The target is a glutaredoxin domain-containing protein from Treponema.

Target sequence: MKKQLFLFGSKLCPDCGPAKEYLERKGVKFRYFDITEDLGYLKFLLKYRDERAEFDQLKKEGKIGIPCLMVGDGEEFVFDIEEADLSKWS

Starting nanobody sequence: QLQLVESGGGLVQAGGSMRLSCAASGFIDLATIGWHRQAPGKQRELVAKIFGTSTSYDDSVKGRFTISRDNTKNTVYLQMNSLKVEDTAVYYCAASHVLSSSTRLYWGQGTQVTVSS

Co-folded model of the target and the binder:
């Protein structure tokens, strides 16, 4: 049974376009949330970013942490999307 | 992709001054920009970095080098004063974007600075 995928990104983030295109080329289905176009999308990301250990290093470095692919309700987070094995979601 | 191009290097006498420029292909307001240098046979080292109004410097250059930026030109500068022969190196600019989840830096190609006695 496949979980919903969410890609958090922004047109202002230089890594987000390439990551989005990579997912599309691999046939991965996802919902895209541009966090700089809608504060609701930003708040949705922050719900996880503020509490989840997967973001600790990014927060220590002062980074927002996009692109970020989230599985379901935070079951998994993928940051290095273009290097990830996406076969389980394609 | 954010591209960086360094310029302003060359030959200078010890005690002299030089200003390096790092021109970015895009928006740098949300990036940390650092100057690094690599002398022959040595490891690349961070010299100075800037994010917003916050700056930091390696101890070897404090008081002699000043990092600054002009966001209207998407350019970061390194003003190098009281240059020493030890400052001879290839100088690279590097960027880390605050939005990005990547731990990799964006690097320029470098510019040579040669300080003669």

However plausible they look, the structures and binding effects described here are computed, not measured.

Q: The first trial is A31->Y/S102->I. The binder's A31, in CDR1, has no lasting contact with the target, while S102, in CDR3, makes a backbone hydrogen bond to target K63. What happens when both side chains grow?

A: The variant outperforms the starting design in silico and becomes the template, the best design so far, on which further changes are made. I102 rests against target D15 and D80, and Y31 only grazes target P14. Elsewhere, binder H97 and S100 gain backbone hydrogen bonds to target K63, while binder R104 loses its salt bridge to target D80. The added packing and rearranged hydrogen bonds may outweigh that loss, but neither change can be credited alone.

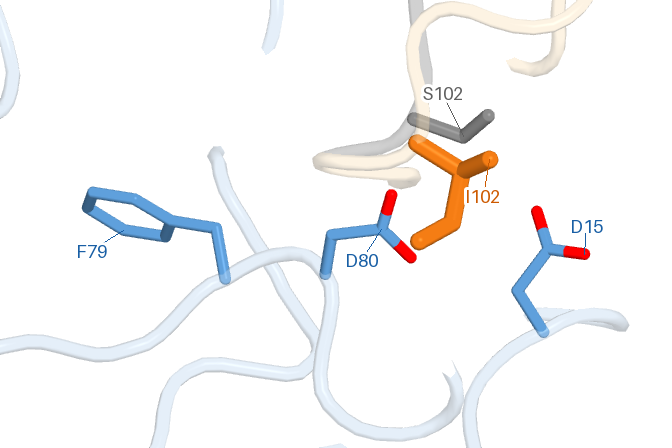
S102->I, with the old side chain in gray, the new one in orange, and target D15, F79 and D80 in blue. Dashes in these pictures mark polar contacts in a single prediction; the discussion ignores those that don't recur across predictions.

Q: The binder's T103, in CDR3, makes no consistent contact with the target. What does a larger, aromatic side chain do here, with T103->Y?

A: It underperforms the template by a wide margin in silico, and the change is set aside. The variant cannot be placed reliably on the target, so there are no contacts to explain the result.

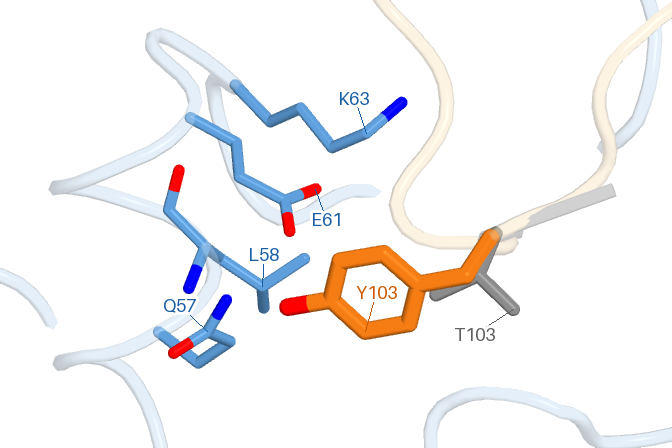
T103->Y, shown with target Q57, L58, E61 and K63.

Q: Binder V98, in CDR3, forms a backbone-to-backbone hydrogen bond with target I64. How does V98->I, which adds a single carbon, compare?

A: Small as the change is, it underperforms heavily in silico and leaves no dependable model of the complex. Isoleucine has the same backbone groups as valine, so its extra bulk may be what disturbs the pairing of the two chains. The template keeps V98.

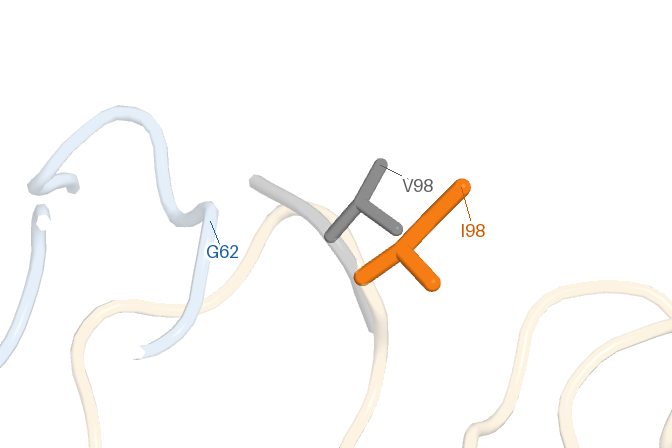
V98->I beside target G62.

Q: In the binder's CDR3, S100 hydrogen-bonds to target D15 and, through its backbone, to K63. Its neighbor S101 lies against target L58, G65, I66 and F79 and hydrogen-bonds to the backbones of I66 and P67. What comes of S100->W/S101->I?

A: The pair greatly underperforms in silico and is dropped. No convincing bound arrangement emerges. Both changes replace a small hydrogen-bonding side chain with a bulky, hydrophobic one, which could remove polar contacts and crowd the loop, though this trial cannot divide the blame.

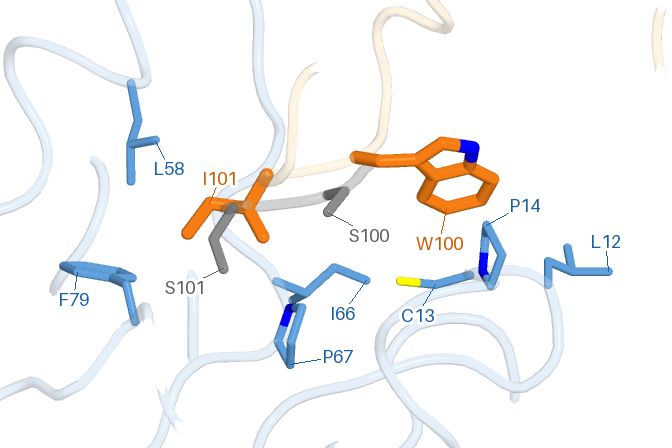
S100->W/S101->I among target L12, C13, P14, L58, I66, P67 and F79.

Q: What about Y31->M/S101->L? Binder Y31 just brushes target P14, while S101 sits among target L58, G65, I66 and F79, bonded to the backbones of I66 and P67.

A: In silico this variant underperforms severely, and its position on the target is uncertain. Leucine has no hydroxyl and may be too large for the space serine occupies, although an effect of M31 cannot be excluded. The template stays as it is.

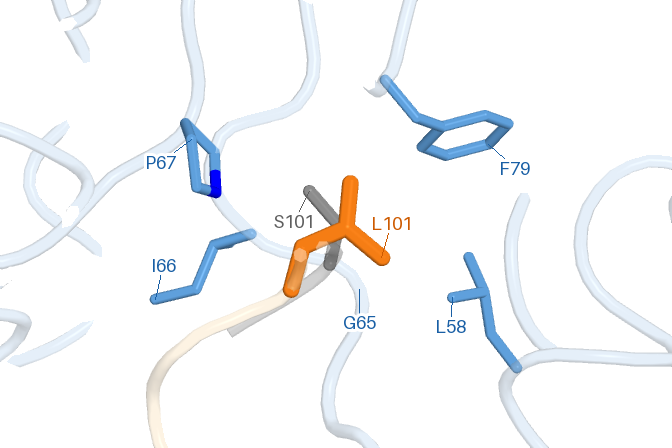
S101->L with target L58, G65, I66, P67 and F79.

Q: V98->Y puts an aromatic ring on the binder residue whose backbone pairs with target I64. How does that fare?

A: It strongly underperforms in silico, with no trustworthy placement, so valine remains. Isoleucine and tyrosine differ in shape and polarity but are both larger than valine, which suggests that size is the shared difficulty.

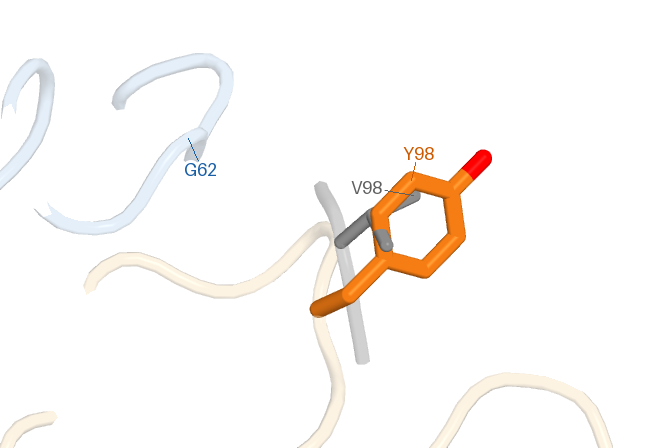
V98->Y beside target G62.

Q: Binder H97, in CDR3, leans on target P14, hydrogen-bonds to the backbone of target L12, and uses its own backbone to bond with target K63. Binder I102 touches target D15 and D80. What is the effect of H97->M/I102->Q?

A: The combination underperforms by a long way in silico and is not kept. The modelled complex is too uncertain to read. Methionine cannot reproduce the hydrogen bonding of a histidine ring, and flexible glutamine may pack less well than isoleucine, so either change could be responsible.

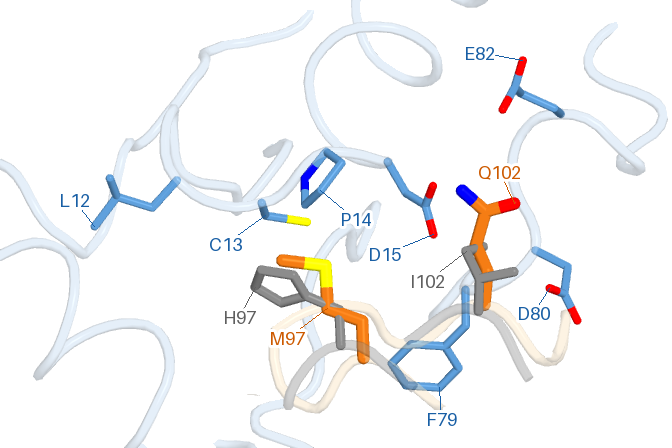
H97->M/I102->Q with target L12, C13, P14, D15, F79, D80 and E82.

Q: Binder D29, in CDR1, has no regular partner on the target. What happens when D29->S removes its negative charge?

A: The variant outperforms the template in silico and takes its place. S29 has no lasting contact with the target either, so the contacts do not explain the gain. An indirect effect on CDR1 shape or on overall charge is possible.

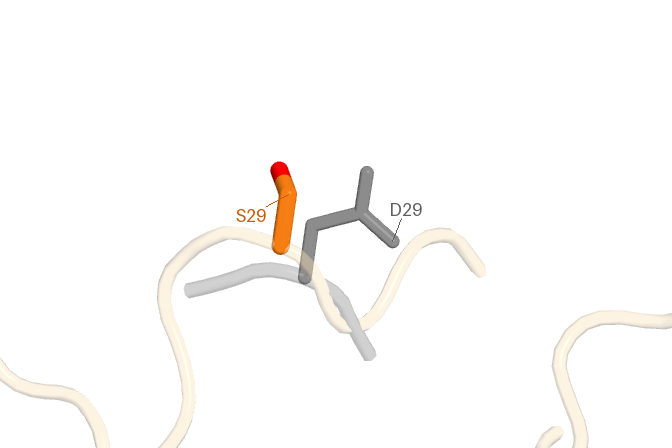
D29->S, with no target residue near enough to be drawn.

Q: The template now carries S29, and its T103 still has no consistent target contact. How does T103->Y do in this setting?

A: This time it outperforms the template in silico, and Y103 is carried forward. The tyrosine lies against Q57, L58 and E61 of a target helix and K63 of the adjoining loop, and it hydrogen-bonds to the backbone of L58. A long ring tipped with a hydroxyl plausibly reaches surface that threonine cannot. Only D29->S separates this variant from the earlier Y103 variant, so the predicted effect depends on the surrounding sequence, for reasons the contacts do not reveal.

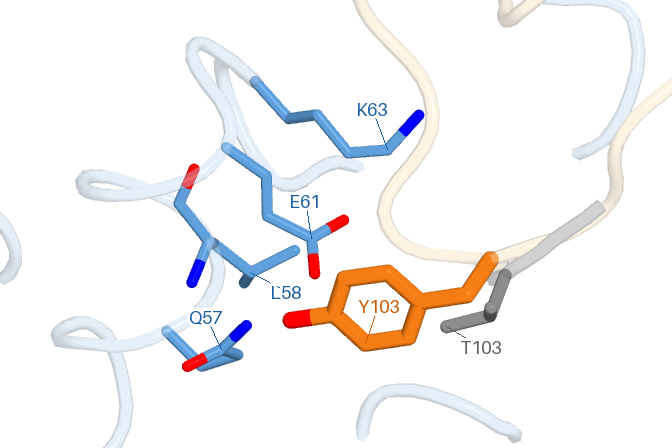
T103->Y next to target Q57, L58, E61 and K63.

Q: Binder S96, in CDR3, hydrogen-bonds to target K63. What follows from S96->A, which removes only the hydroxyl?

A: The design underperforms sharply in silico and has no well-defined position on the target. The hydroxyl probably helps hold target K63, a lysine that binder H97, S100 and Y103 also contact. S96 stays.

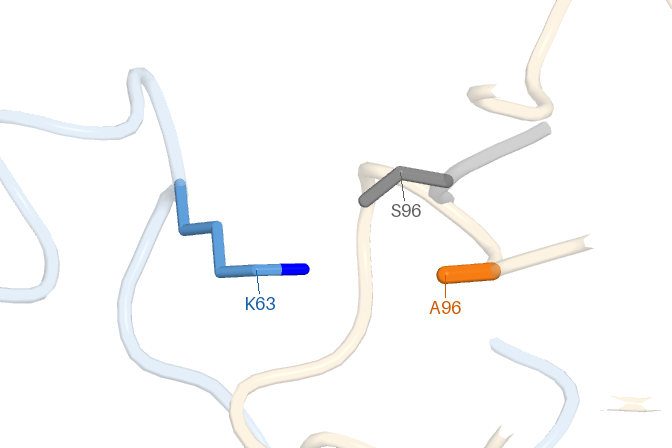
S96->A beside target K63.

Q: Binder S101 still nestles against target L58, G65, I66 and F79 and bonds to the backbones of I66 and P67. What does S101->I do alone?

A: It underperforms the template greatly in silico, yields no reliable complex and is discarded. Isoleucine is therefore enough to cause a large loss without W100. Every variant with isoleucine or leucine here fares poorly, which suggests that this site needs a small polar residue despite its hydrophobic lining.

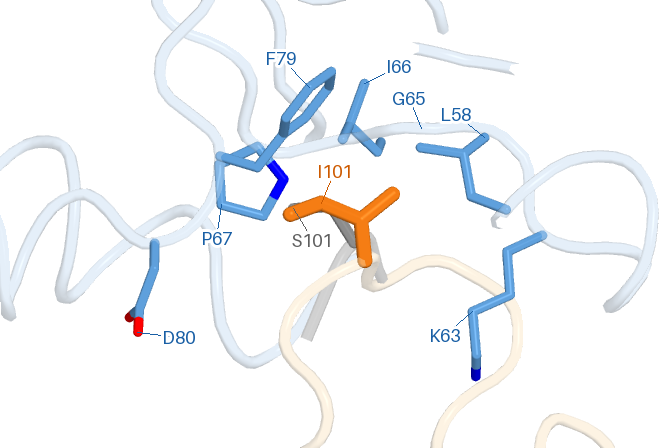
S101->I among target L58, K63, G65, I66, P67, F79 and D80.

Q: In the current template, V98 retains its backbone hydrogen bond with target I64. How does V98->W compare?

A: Tryptophan underperforms by a large margin in silico, so the template is unchanged. No credible binding geometry is predicted. Together with the isoleucine and tyrosine results, this suggests little tolerance for extra bulk where the backbones meet.

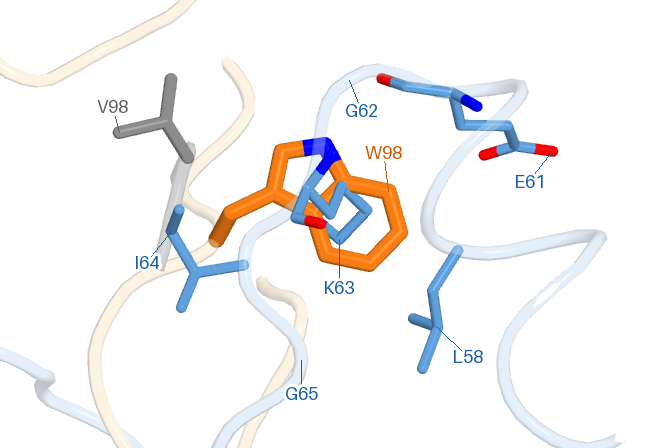
V98->W, overlaid on the earlier design's pose, with target L58, E61, G62, K63, I64 and G65.

Q: Binder S96 hydrogen-bonds to target K63, and binder Y103 covers target Q57, L58, E61 and K63 while bonding to the L58 backbone. What is the result of S96->T/Y103->E?

A: The variant underperforms in silico, plainly though not drastically, and neither change is kept. T96 preserves the hydrogen bond to target K63, whereas E103 makes no sustained contact. Losing the ring's packing is the likely cost, perhaps along with repulsion from target E61, but the effect of threonine is not tested separately.

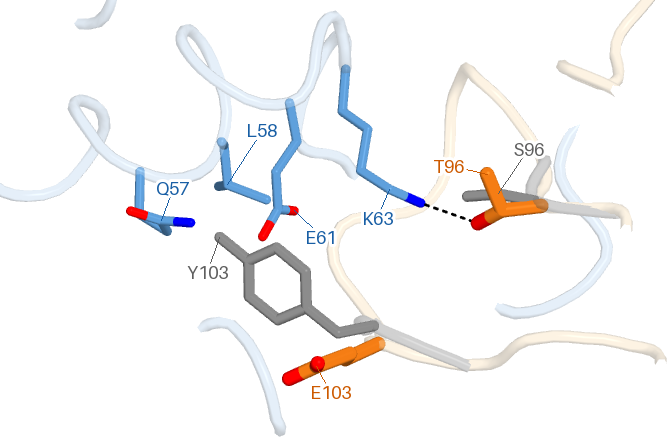
S96->T/Y103->E with target Q57, L58, E61 and K63.

Q: Binder S100 hydrogen-bonds to target D15, and its backbone bonds to target K63. What happens with S100->F?

A: In silico it underperforms badly, leaving the binder's placement unresolved, and serine is retained. Phenylalanine offers no side-chain hydrogen bond to the target's aspartate and, like the tryptophan tried earlier, may be too bulky for this part of the loop.

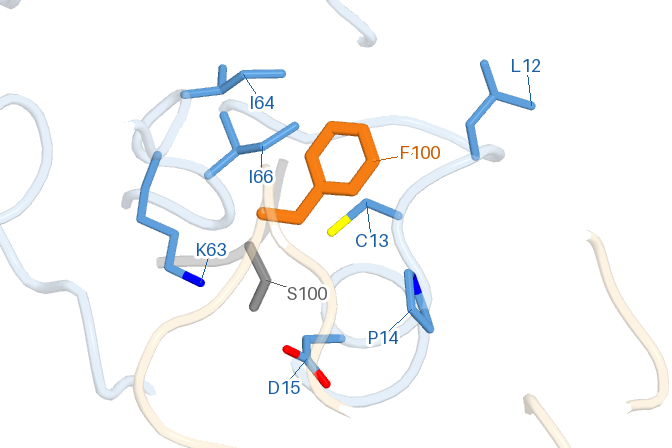
S100->F among target L12, C13, P14, D15, K63, I64 and I66.

Q: Binder R104, in CDR3, forms a salt bridge with target D15 in the current template. How does R104->N fare?

A: It underperforms steeply in silico, without a dependable bound model, so R104 remains. Asparagine is shorter than arginine and uncharged, and it probably cannot replace either the reach or the attraction to the target's carboxylate.

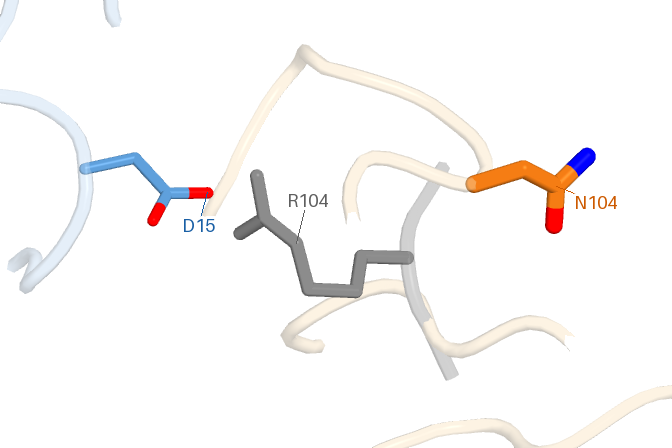
R104->N beside target D15.

Q: Binder L99, in CDR3, fits against target L12, C13, I64 and I66, and its backbone hydrogen-bonds with the backbones of target G65 and I66. What does L99->Y do?

A: The variant heavily underperforms in silico and cannot be positioned with confidence. Leucine appears well matched to this hydrophobic patch, whereas a longer, rigid ring with a polar tip might push the paired backbones apart. The template keeps L99.

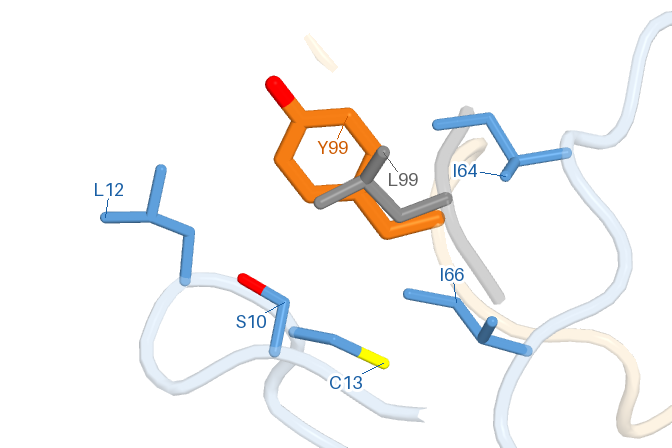
L99->Y with target S10, L12, C13, I64 and I66.

The best design overall is the template established in the ninth trial, which carries D29->S/A31->Y/S102->I/T103->Y. It far outperforms the starting design in silico, and its interface is predicted with moderate confidence.

Final sequence: QLQLVESGGGLVQAGGSMRLSCAASGFISLYTIGWHRQAPGKQRELVAKIFGTSTSYDDSVKGRFTISRDNTKNTVYLQMNSLKVEDTAVYYCAASHVLSSIYRLYWGQGTQVTVSS

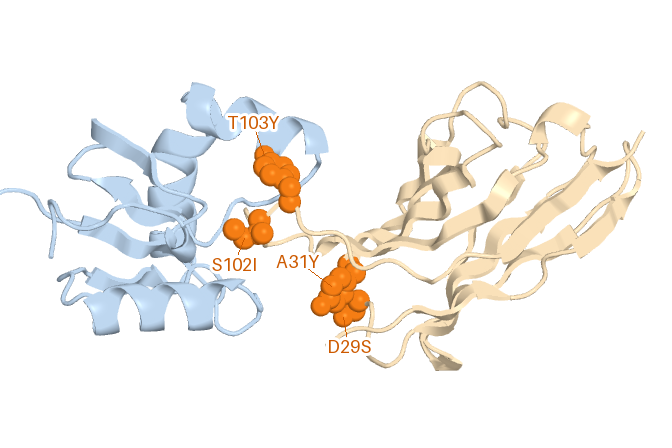
The whole final complex, with the target in pale blue, the binder in pale orange, and the side chains that differ from the start as orange spheres.

For this target, the predictions favor an interface carried by binder positions 96 to 104 in CDR3, with some help from L30 in CDR1, which touches target L12. At the center, the backbones of binder V98, L99 and S101 pair with the target loop from I64 to I66. The preferred side chains are a compact valine at 98, a leucine at 99 for the hydrophobic patch, and small hydrogen-bonding serines at 100 and 101.

Around that center, the models favor a hydroxyl at binder position 96 for target K63 and a long, positive side chain at 104 for target D15. Histidine at 97, against target L12 and P14, and isoleucine at 102, against target D15 and D80, also look worth keeping, although the evidence for them, as for binder Y31, comes only from paired changes. Tyrosine at 103 extends the interface onto the target helix, but it is favored with serine at binder position 29 and disfavored with aspartate there.

The predictions argue against enlarging binder positions 98 to 101, removing the hydroxyl at 96, shortening and neutralizing 104, and probably placing an acid at 103. They leave room for larger side chains at 102 and 103, beside the closely fitted center of the loop.